Client: The surface to be covered is on a fungal profilin, an actin-binding protein: a helix, the strands beside it and their connecting loops. The binder is a nanobody, and numbering is sequential along each chain, not an antibody scheme.

Target: MKNLASILNATGAAVDKAHAEGVHVNSERYVVTKIDERSMYCRQGKTGIVVVKTKQAILVGHYPEHVQAGNAAQTVEALADYLIKVGY

Starting nanobody: EVQLVESGGGLVQAGESLRLSCAASGSDYTFSRMGWYRQPPGKQREGVAAINIYGDTEYAESVKGRFAISKANAKNTVYLQMNSLRPEDTAVYYCKVTYRFQEYWGQGTQVTVSS

Co-folded model of the target and the binder:
């Protein structure tokens, strides 16, 4: 997880590489489906990871097959919104 | 539905200042990026300034040192302070915000700078 913040801060070529090669979390490869300066959504089959960087924290939510990616993203993004508003 | 309302445009003389405001309503979102674009008469829309949630700012080279972007987090409002205005700054100025990979645009406010 230590490199997730650097990937989120990445620019053009680094973002392209993440899309092409995926990212590794605990030695498992995930396909990057969306990424910007704050958020990265990754998938491995029907499971995935939602990563959201706040001002002082990186939130990581793994979701199992039974949870839709969009619902997982909403949960993590809503928590991130709250943390940013209170200064985190 | 996110609604963006720009204000503060108008007609000014070269060398004067204006401050644009863009207030977002219809959500409690913390936007990942807020910024200003402009479309000069007969030209394509171009980026002017942007600010992210971390406070990092970006400016078009033509406005560096004259324009300053800022935001009020509690109000979901972004501002553009435009100093030392020039006739070439004449354009419709648009607010743009981004949340969860979606872009939202305002309807624009006219800024006209006469010599």
């Amino acid at each position: 997880m230590k490199n997730l913040a650097s990937i989120l801060n990445a620019t053009g070529a680094a973002v392209d590489k993440a899309h092409a090669e995926g990212v590794h979390v605990n030695s498992e490869r995930y396909v990057v489906t969306k990424i910007d300066e704050r958020s990265m959504y990754c998938r491995q089959g029907k499971t995935g990871i939602v990563v959201v960087k706040t001002k002082q924290a990186i939130l990581v939510g793994h979701y199992p097959e039974h949870v839709q990616a969009g619902n997982a993203a909403q949960t993590v993004e809503a928590l991130a919104d709250y943390l940013i508003k209170v200064g985190y | 539905e996110v609604q963006l309302v720009e204000s503060g445009g108008g007609l000014v003389q070269a060398g004067e200042s204006l401050r644009l405001s863009c207030a977002a309503s219809g959500s409690d979102y913390t936007f990942s990026r807020m910024g200003w674009y402009r479309q000069p008469p007969g030209k394509q829309r171009e980026g002017v300034a942007a600010i992210n949630i971390y406070g990092d700012t970006e400016y078009a080279e033509s406005v560096k040192g004259r324009f300053a972007i800022s935001k009020a987090n509690a109000k979901n409002t972004v501002y553009l302070q435009m100093n030392s205005l020039r006739p070439e700054d004449t354009a419709v100025y648009y607010c743009k915000v981004t949340y969860r990979f979606q872009e939202y645009w305002g309807q624009g406010t006219q800024v006209t700078v006469s010599s």

Consultant: Every structure and outcome here is a computed prediction, with no assay behind it. The patch is rich in charges. The target's helix presents E77, D81, I84 and K85, its strands K34, I35, S39, Y41 and K53, and its loops D36, E37, R38 and K55. The nanobody's CDR1 reaches the helix and the E37–R38 loop, CDR2 lies by K53 and I84, and CDR3 spans helix and strands. Each round mutates the incumbent, the best design so far.

Client: Is binding preserved, improved or reduced following S32→T + Y54→P?

Consultant: Predicted binding is reduced, and no reliable pose emerges. In the starting nanobody, S32 of CDR1 rests against the target's R38, while Y54 of CDR2 lies along K53 and K55 and hydrogen-bonds to the K53 backbone. Proline lacks that reach and constrains the loop, though threonine's extra methyl could also contribute.

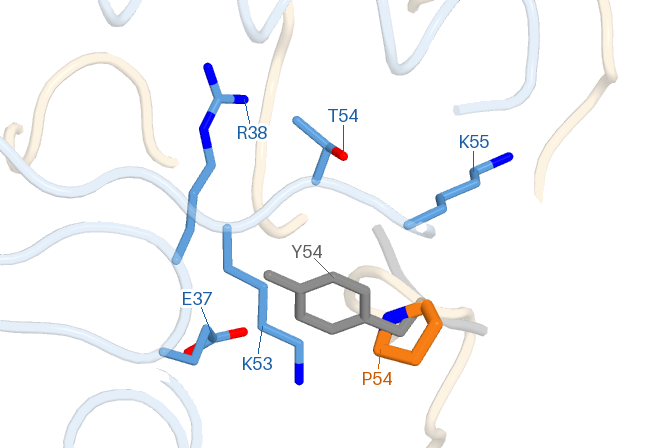
Y54→P laid onto the incumbent's pose near target K53 and K55, with the old side chain gray, the new one orange and target residues blue. Here and below, any dashes link polar atoms that lie close in one sampled model; the description keeps to bonds found in a majority of the models.

Client: Does T30→V + Y54→D + F101→L leave binding unchanged?

Consultant: No, modelled binding goes down, and the placement becomes uncertain. The nanobody's T30 touches the target's R38, D81 and I84, and its F101 lies against K34, I35, D36, S39 and Y41. Two aromatic rings and the threonine hydroxyl go at once, so the cost cannot be assigned.

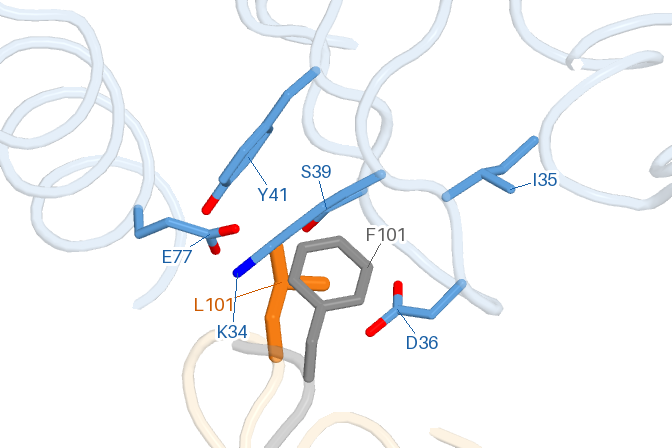
F101→L beside target K34, I35, D36, S39 and Y41.

Client: Might S32→E + Y99→N be expected to bind more poorly?

Consultant: Yes, poorer binding is expected, with no trustworthy pose. The nanobody's Y99, in CDR3, leans on the target's D81 and hydrogen-bonds to it, which the shorter asparagine may not manage. Glutamate might pair with the target's R38, but acidic residues are nearby too.

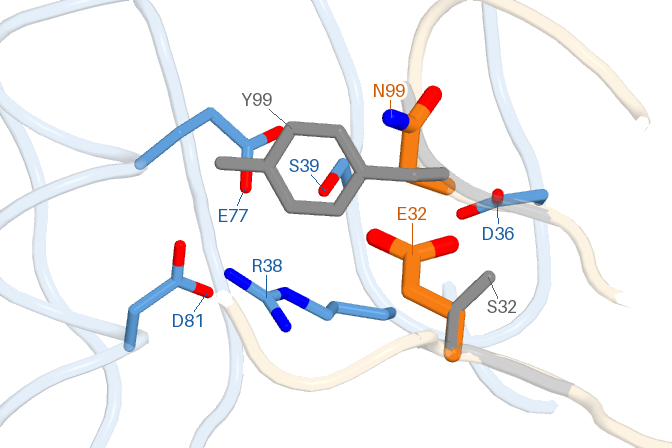
S32→E + Y99→N laid onto the incumbent's pose near target R38 and D81.

Client: What does F101→L do alone?

Consultant: It reduces predicted binding and leaves the pose unresolved. Leucine is still hydrophobic, but lacks the flat face that phenylalanine offers the target's K34–D36 stretch and Y41. I infer that the ring helps seat this version of CDR3.

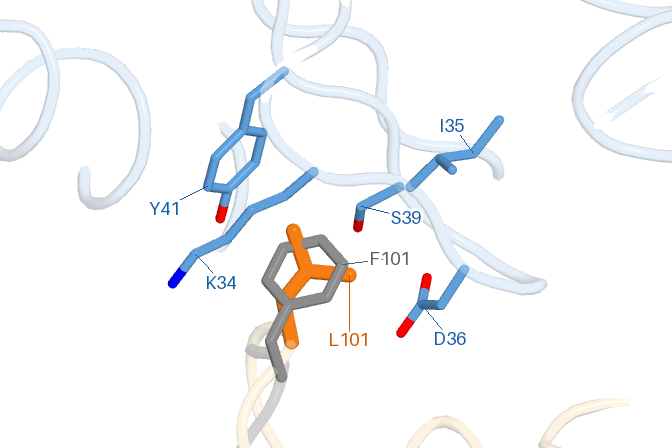
F101→L near target K34, I35, D36, S39 and Y41.

Client: Is binding unchanged by T30→I + R33→K?

Consultant: Yes, it is predicted to be about the same, so the incumbent stays. Lysine keeps arginine's salt bridge to the target's E37. Isoleucine loses threonine's hydrogen bond to the D81 backbone but adds contact with K85. Elsewhere, the nanobody's D28 gains a salt bridge to K85 while its I53 leaves I84, so gains and losses may cancel.

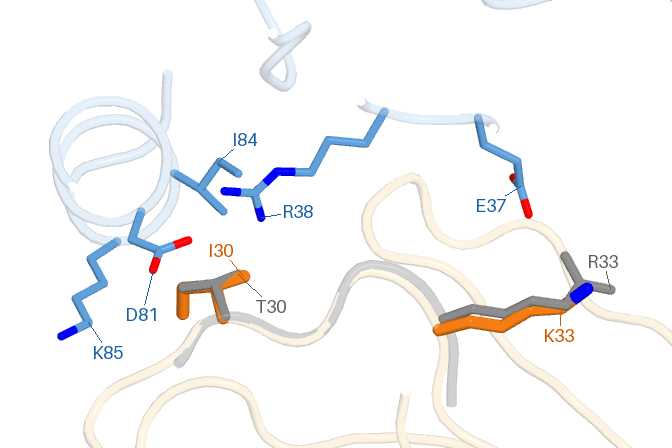
T30→I + R33→K with target E37, R38, D81, I84 and K85.

Client: Should D28→T + I53→W + F101→W bind more poorly?

Consultant: Yes, that is the prediction, and the model cannot place it confidently. The nanobody's D28 meets the target's K85 through a backbone hydrogen bond, which threonine could in principle keep. Tryptophan may crowd the sites by I84 and Y41 that I53 and F101 occupy, but no mutation is isolated.

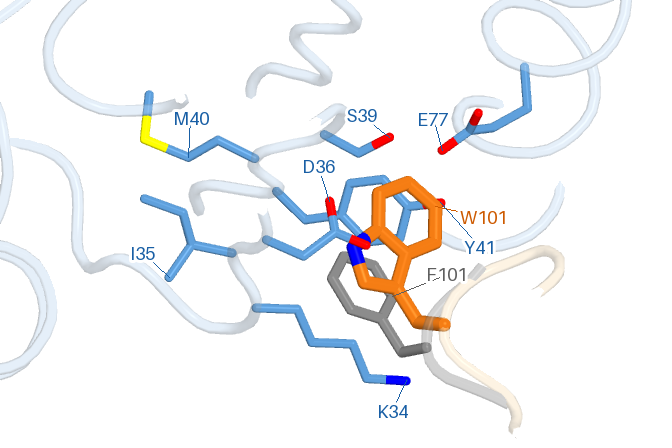
F101→W laid onto the incumbent's pose near target K34, I35, D36 and Y41.

Client: Does S32→R preserve, improve or reduce binding?

Consultant: It reduces computed binding, with no dependable pose. A long cation replaces the small serine beside the target's R38, so repulsion is possible. Since variants carrying threonine or glutamate also fare worse, limited room is another reading, though those have second mutations.

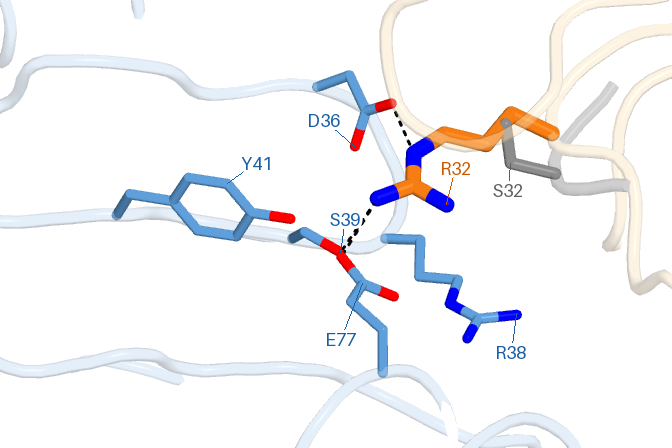
S32→R near target D36, R38 and S39.

Client: Does T30→V by itself leave binding unchanged?

Consultant: No, predicted binding goes up, and this becomes the incumbent. Valine swaps threonine's hydroxyl for a methyl. The hydrogen bond to the target's D81 backbone goes, but the backbone bond to R38 survives, and contact with D81 and I84 extends to K85. This spot on the helix appears to suit a compact nonpolar group. Isoleucine makes similar contacts without a gain, although R33→K clouds that comparison.

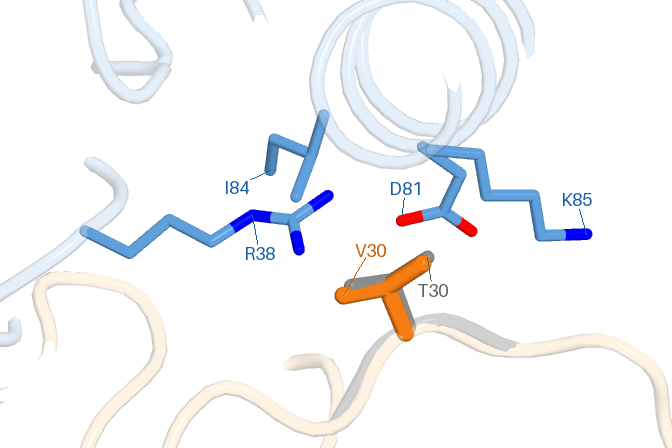
T30→V among target R38, D81, I84 and K85.

Client: Might Y54→S + R100→Y bind more poorly?

Consultant: Yes, much poorer binding is expected, and the pose is unreliable. Serine is probably too short to replace Y54 along the target's K53 and K55. The nanobody's R100 lies against Q74 and E77, and tyrosine puts a rigid, neutral ring beside that acid. Either could matter.

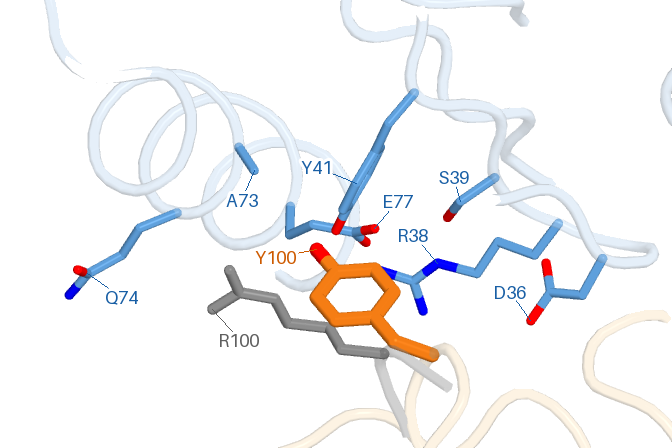
R100→Y laid onto the incumbent's pose near target Q74 and E77.

Client: Is binding preserved, improved or reduced with I53→M + R100→Y?

Consultant: Reduced, in the prediction, with no settled pose. Flexible methionine replaces the branched isoleucine against the target's I84. Tyrosine at nanobody position 100 recurs in a weaker design, which suggests a poor fit by Q74 and E77 without establishing it.

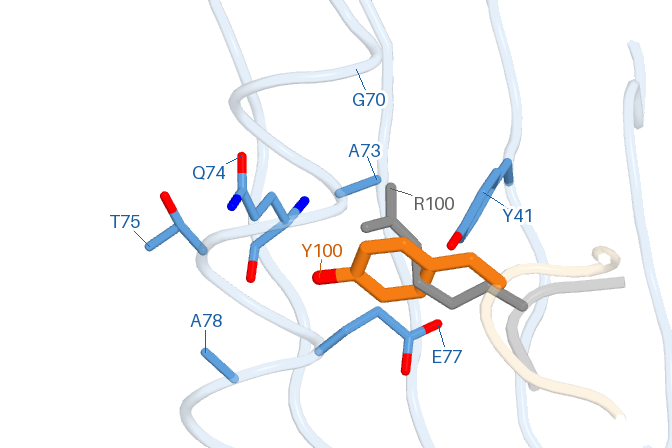
R100→Y near target Y41, Q74 and E77.

Client: Would Y54→S + Y99→W leave binding as it is?

Consultant: No, modelled binding falls sharply, and the placement is doubtful. Tryptophan stays aromatic but lacks the hydroxyl that Y99 can offer the target's D81, while serine strips away the ring beside K53. Both hydrogen bonds may be lost.

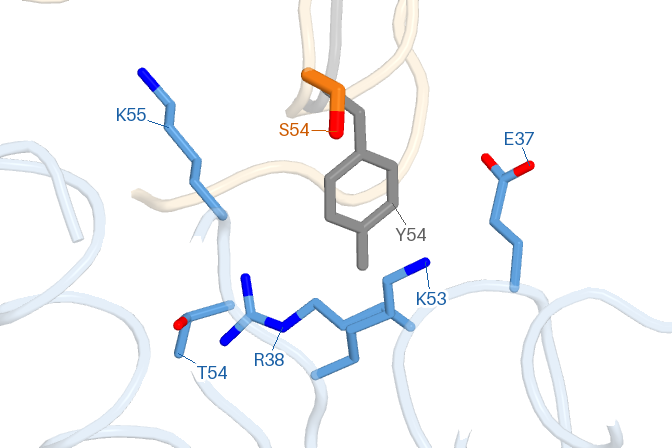
Y54→S laid onto the incumbent's pose near target K53 and K55.

Client: Is R33→I + Y99→D likely to bind more poorly?

Consultant: Yes, it is expected to be far weaker, without a credible pose. Isoleucine cannot keep R33's salt bridge to the target's E37, and aspartate brings a negative charge toward D81. Both plausibly work against these acidic partners.

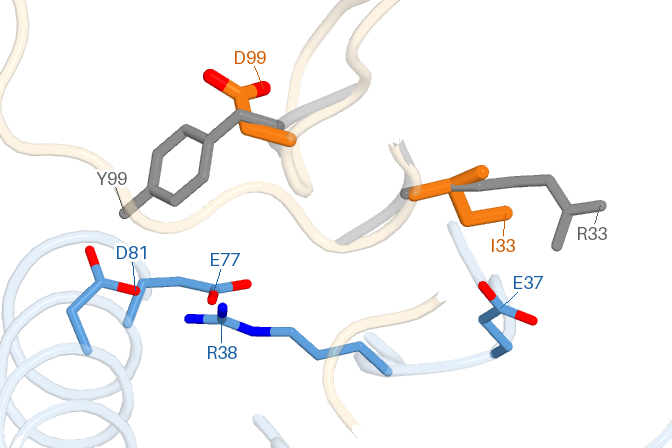
R33→I + Y99→D laid onto the incumbent's pose near target E37 and D81.

Client: What happens to binding following I53→L + T57→I?

Consultant: It is predicted to improve, and both CDR2 mutations are carried forward. Leucine touches the target's I84 as isoleucine does, and position 57 makes no lasting target contact before or after. The contacts don't explain the gain, and neither mutation can claim it alone.

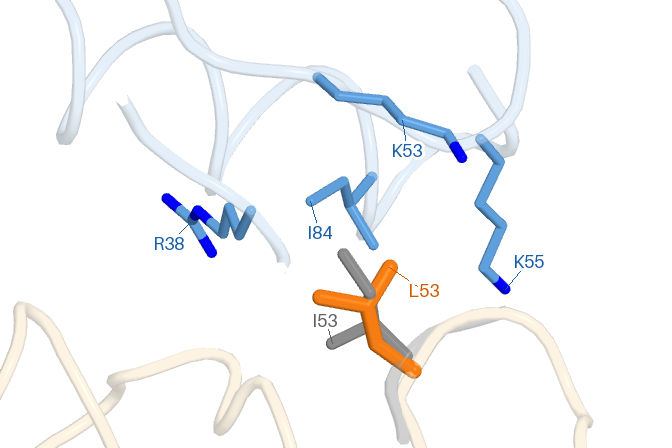
I53→L near target K55 and I84.

Client: Does N52→S + T98→N + F101→L leave binding unchanged?

Consultant: No, computed binding goes up, making this the incumbent. Serine gives up N52's hydrogen bond to the target's E37 and only grazes it. Position 98 has no steady target contact either way, and leucine covers the same target residues as phenylalanine.

The surroundings rearrange. The nanobody's R33 now also rests against E37, and R100 gains a salt bridge to D81 while nearing the like-charged R38. The D28–K85 salt bridge and the V30–R38 and Y99–D81 hydrogen bonds disappear. This mixed exchange gives no clear cause, but since F101→L alone scores worse in the starting design, its effect may depend on context, or its partners may outweigh it.

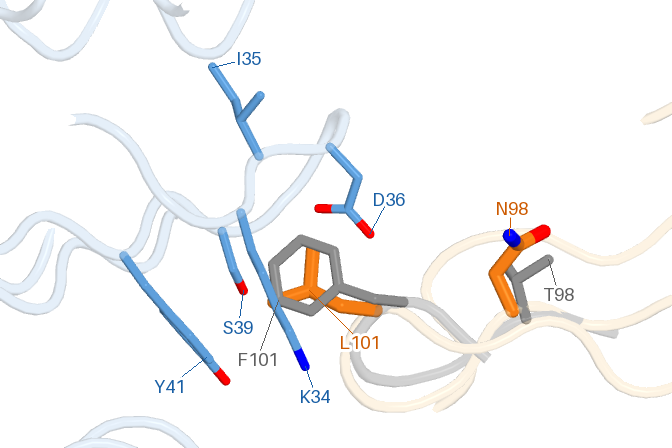
F101→L + T98→N, with target K34, I35, D36, S39 and Y41.

Client: Might R100→S + L101→F be expected to bind more poorly?

Consultant: No, it should bind better by the prediction, and it takes over as incumbent. Serine surrenders arginine's salt bridges to the target's E77 and D81 and its hydrogen bond to Q74, but escapes the like charge of R38, hydrogen-bonds to Y41 and still touches E77. Phenylalanine covers the same patch as leucine. The nanobody's V30–R38 and Y99–D81 hydrogen bonds return, while R33 loses its extra packing against E37. Fit may matter more than salt bridges here, though the two mutations share the credit.

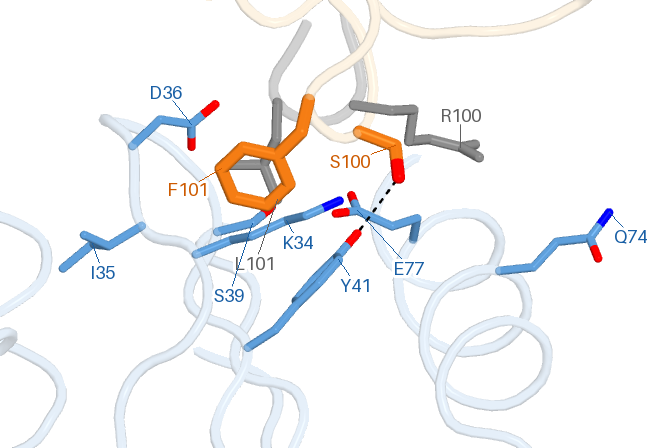
R100→S + L101→F with target K34, I35, Y41, Q74 and E77.

Client: Is binding preserved, improved or reduced following S52→R + Y54→T?

Consultant: Greatly reduced, in the model, and no convincing pose remains. The incumbent's Y54 lies against the target's E37, R38 and K53 and bonds to the K53 backbone, a span threonine is unlikely to cover. Arginine also adds bulk where serine just brushes E37.

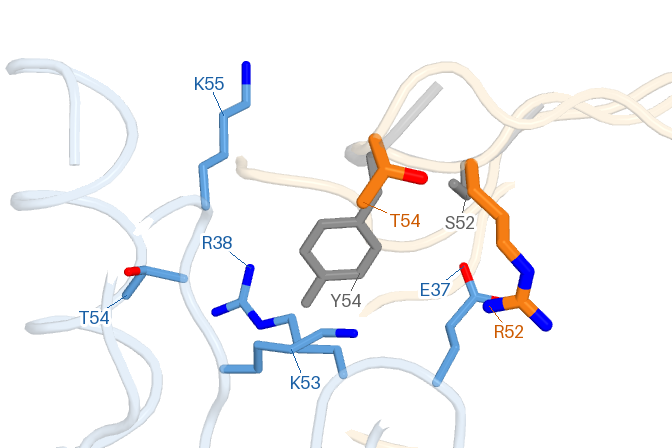
S52→R + Y54→T laid onto the incumbent's pose near target E37, R38 and K53.

Client: Does R33→H + S52→R + L53→M leave binding unchanged?

Consultant: No, predicted binding drops steeply. The new arginine forms a salt bridge with the target's E37, but histidine loses the one R33 makes. Methionine contacts R38 in place of leucine's K55 and I84, and the nanobody's S32 and Y54 both lose contact with R38. Supplying the charge from another position apparently cannot make up for the disturbed packing.

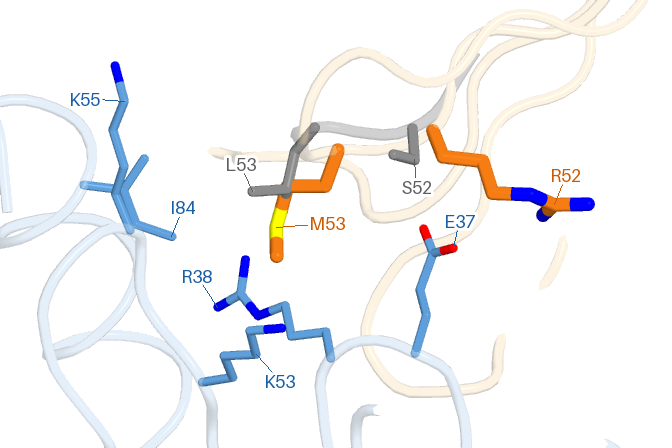
S52→R + L53→M among target E37, R38, K55 and I84.

Client: Would you expect Y54→D + F101→L to bind more poorly?

Consultant: Yes, far poorer binding is expected, with the pose in doubt. Aspartate could attract the target's lysines, but it removes the Y54 ring and brings a like charge near E37. Leucine at 101 appears in an earlier incumbent, so I suspect position 54, without an isolated comparison.

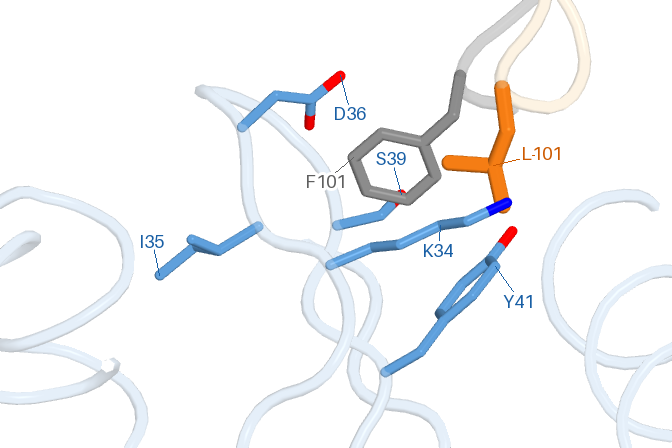
F101→L laid onto the incumbent's pose near target K34, I35, D36 and Y41.

Client: Which design is best overall?

Consultant: The one carrying T30→V + N52→S + I53→L + T57→I + T98→N + R100→S. It is predicted to bind far better than the start, though confidence in its interface is only moderate.

Final nanobody: EVQLVESGGGLVQAGESLRLSCAASGSDYVFSRMGWYRQPPGKQREGVAAISLYGDIEYAESVKGRFAISKANAKNTVYLQMNSLRPEDTAVYYCKVNYSFQEYWGQGTQVTVSS

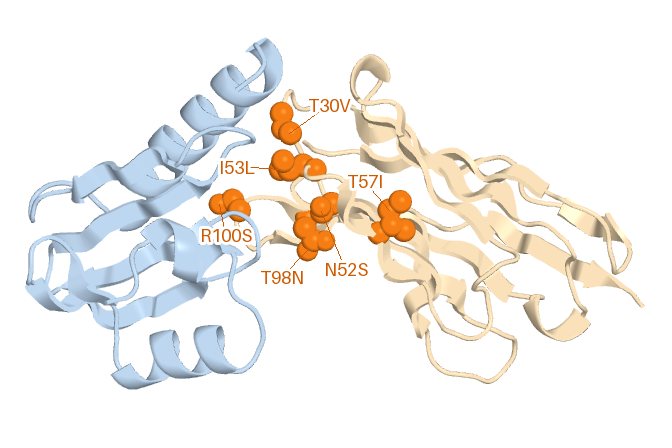
The whole final complex, with the target pale blue, the nanobody pale orange and side chains that differ from the start as orange spheres.

Client: What does this target want from a binder?

Consultant: The predictions favor compact nonpolar side chains against the target's helix: valine at nanobody position 30 by D81, I84 and K85, and leucine at 53 by I84 and K55. They favor a cation at 33 for E37, with serines at 32 beside R38, at 52 near E37 and at 100 by Y41 and E77.

Aromatic residues carry much of the rest: Y54 across E37, R38 and K53, Y99 on D81, and F101 over the K34–D36 stretch and Y41, where leucine is tolerated in only one setting. Every variant replacing Y54 or Y99 fares worse, although always alongside other mutations. The predictions argue against arginine at 32 and, less directly, against arginine at 52, methionine at 53, tyrosine at 100 and losing the charge at 33. Even on this charged surface, they tend to favor a close fit over added charge.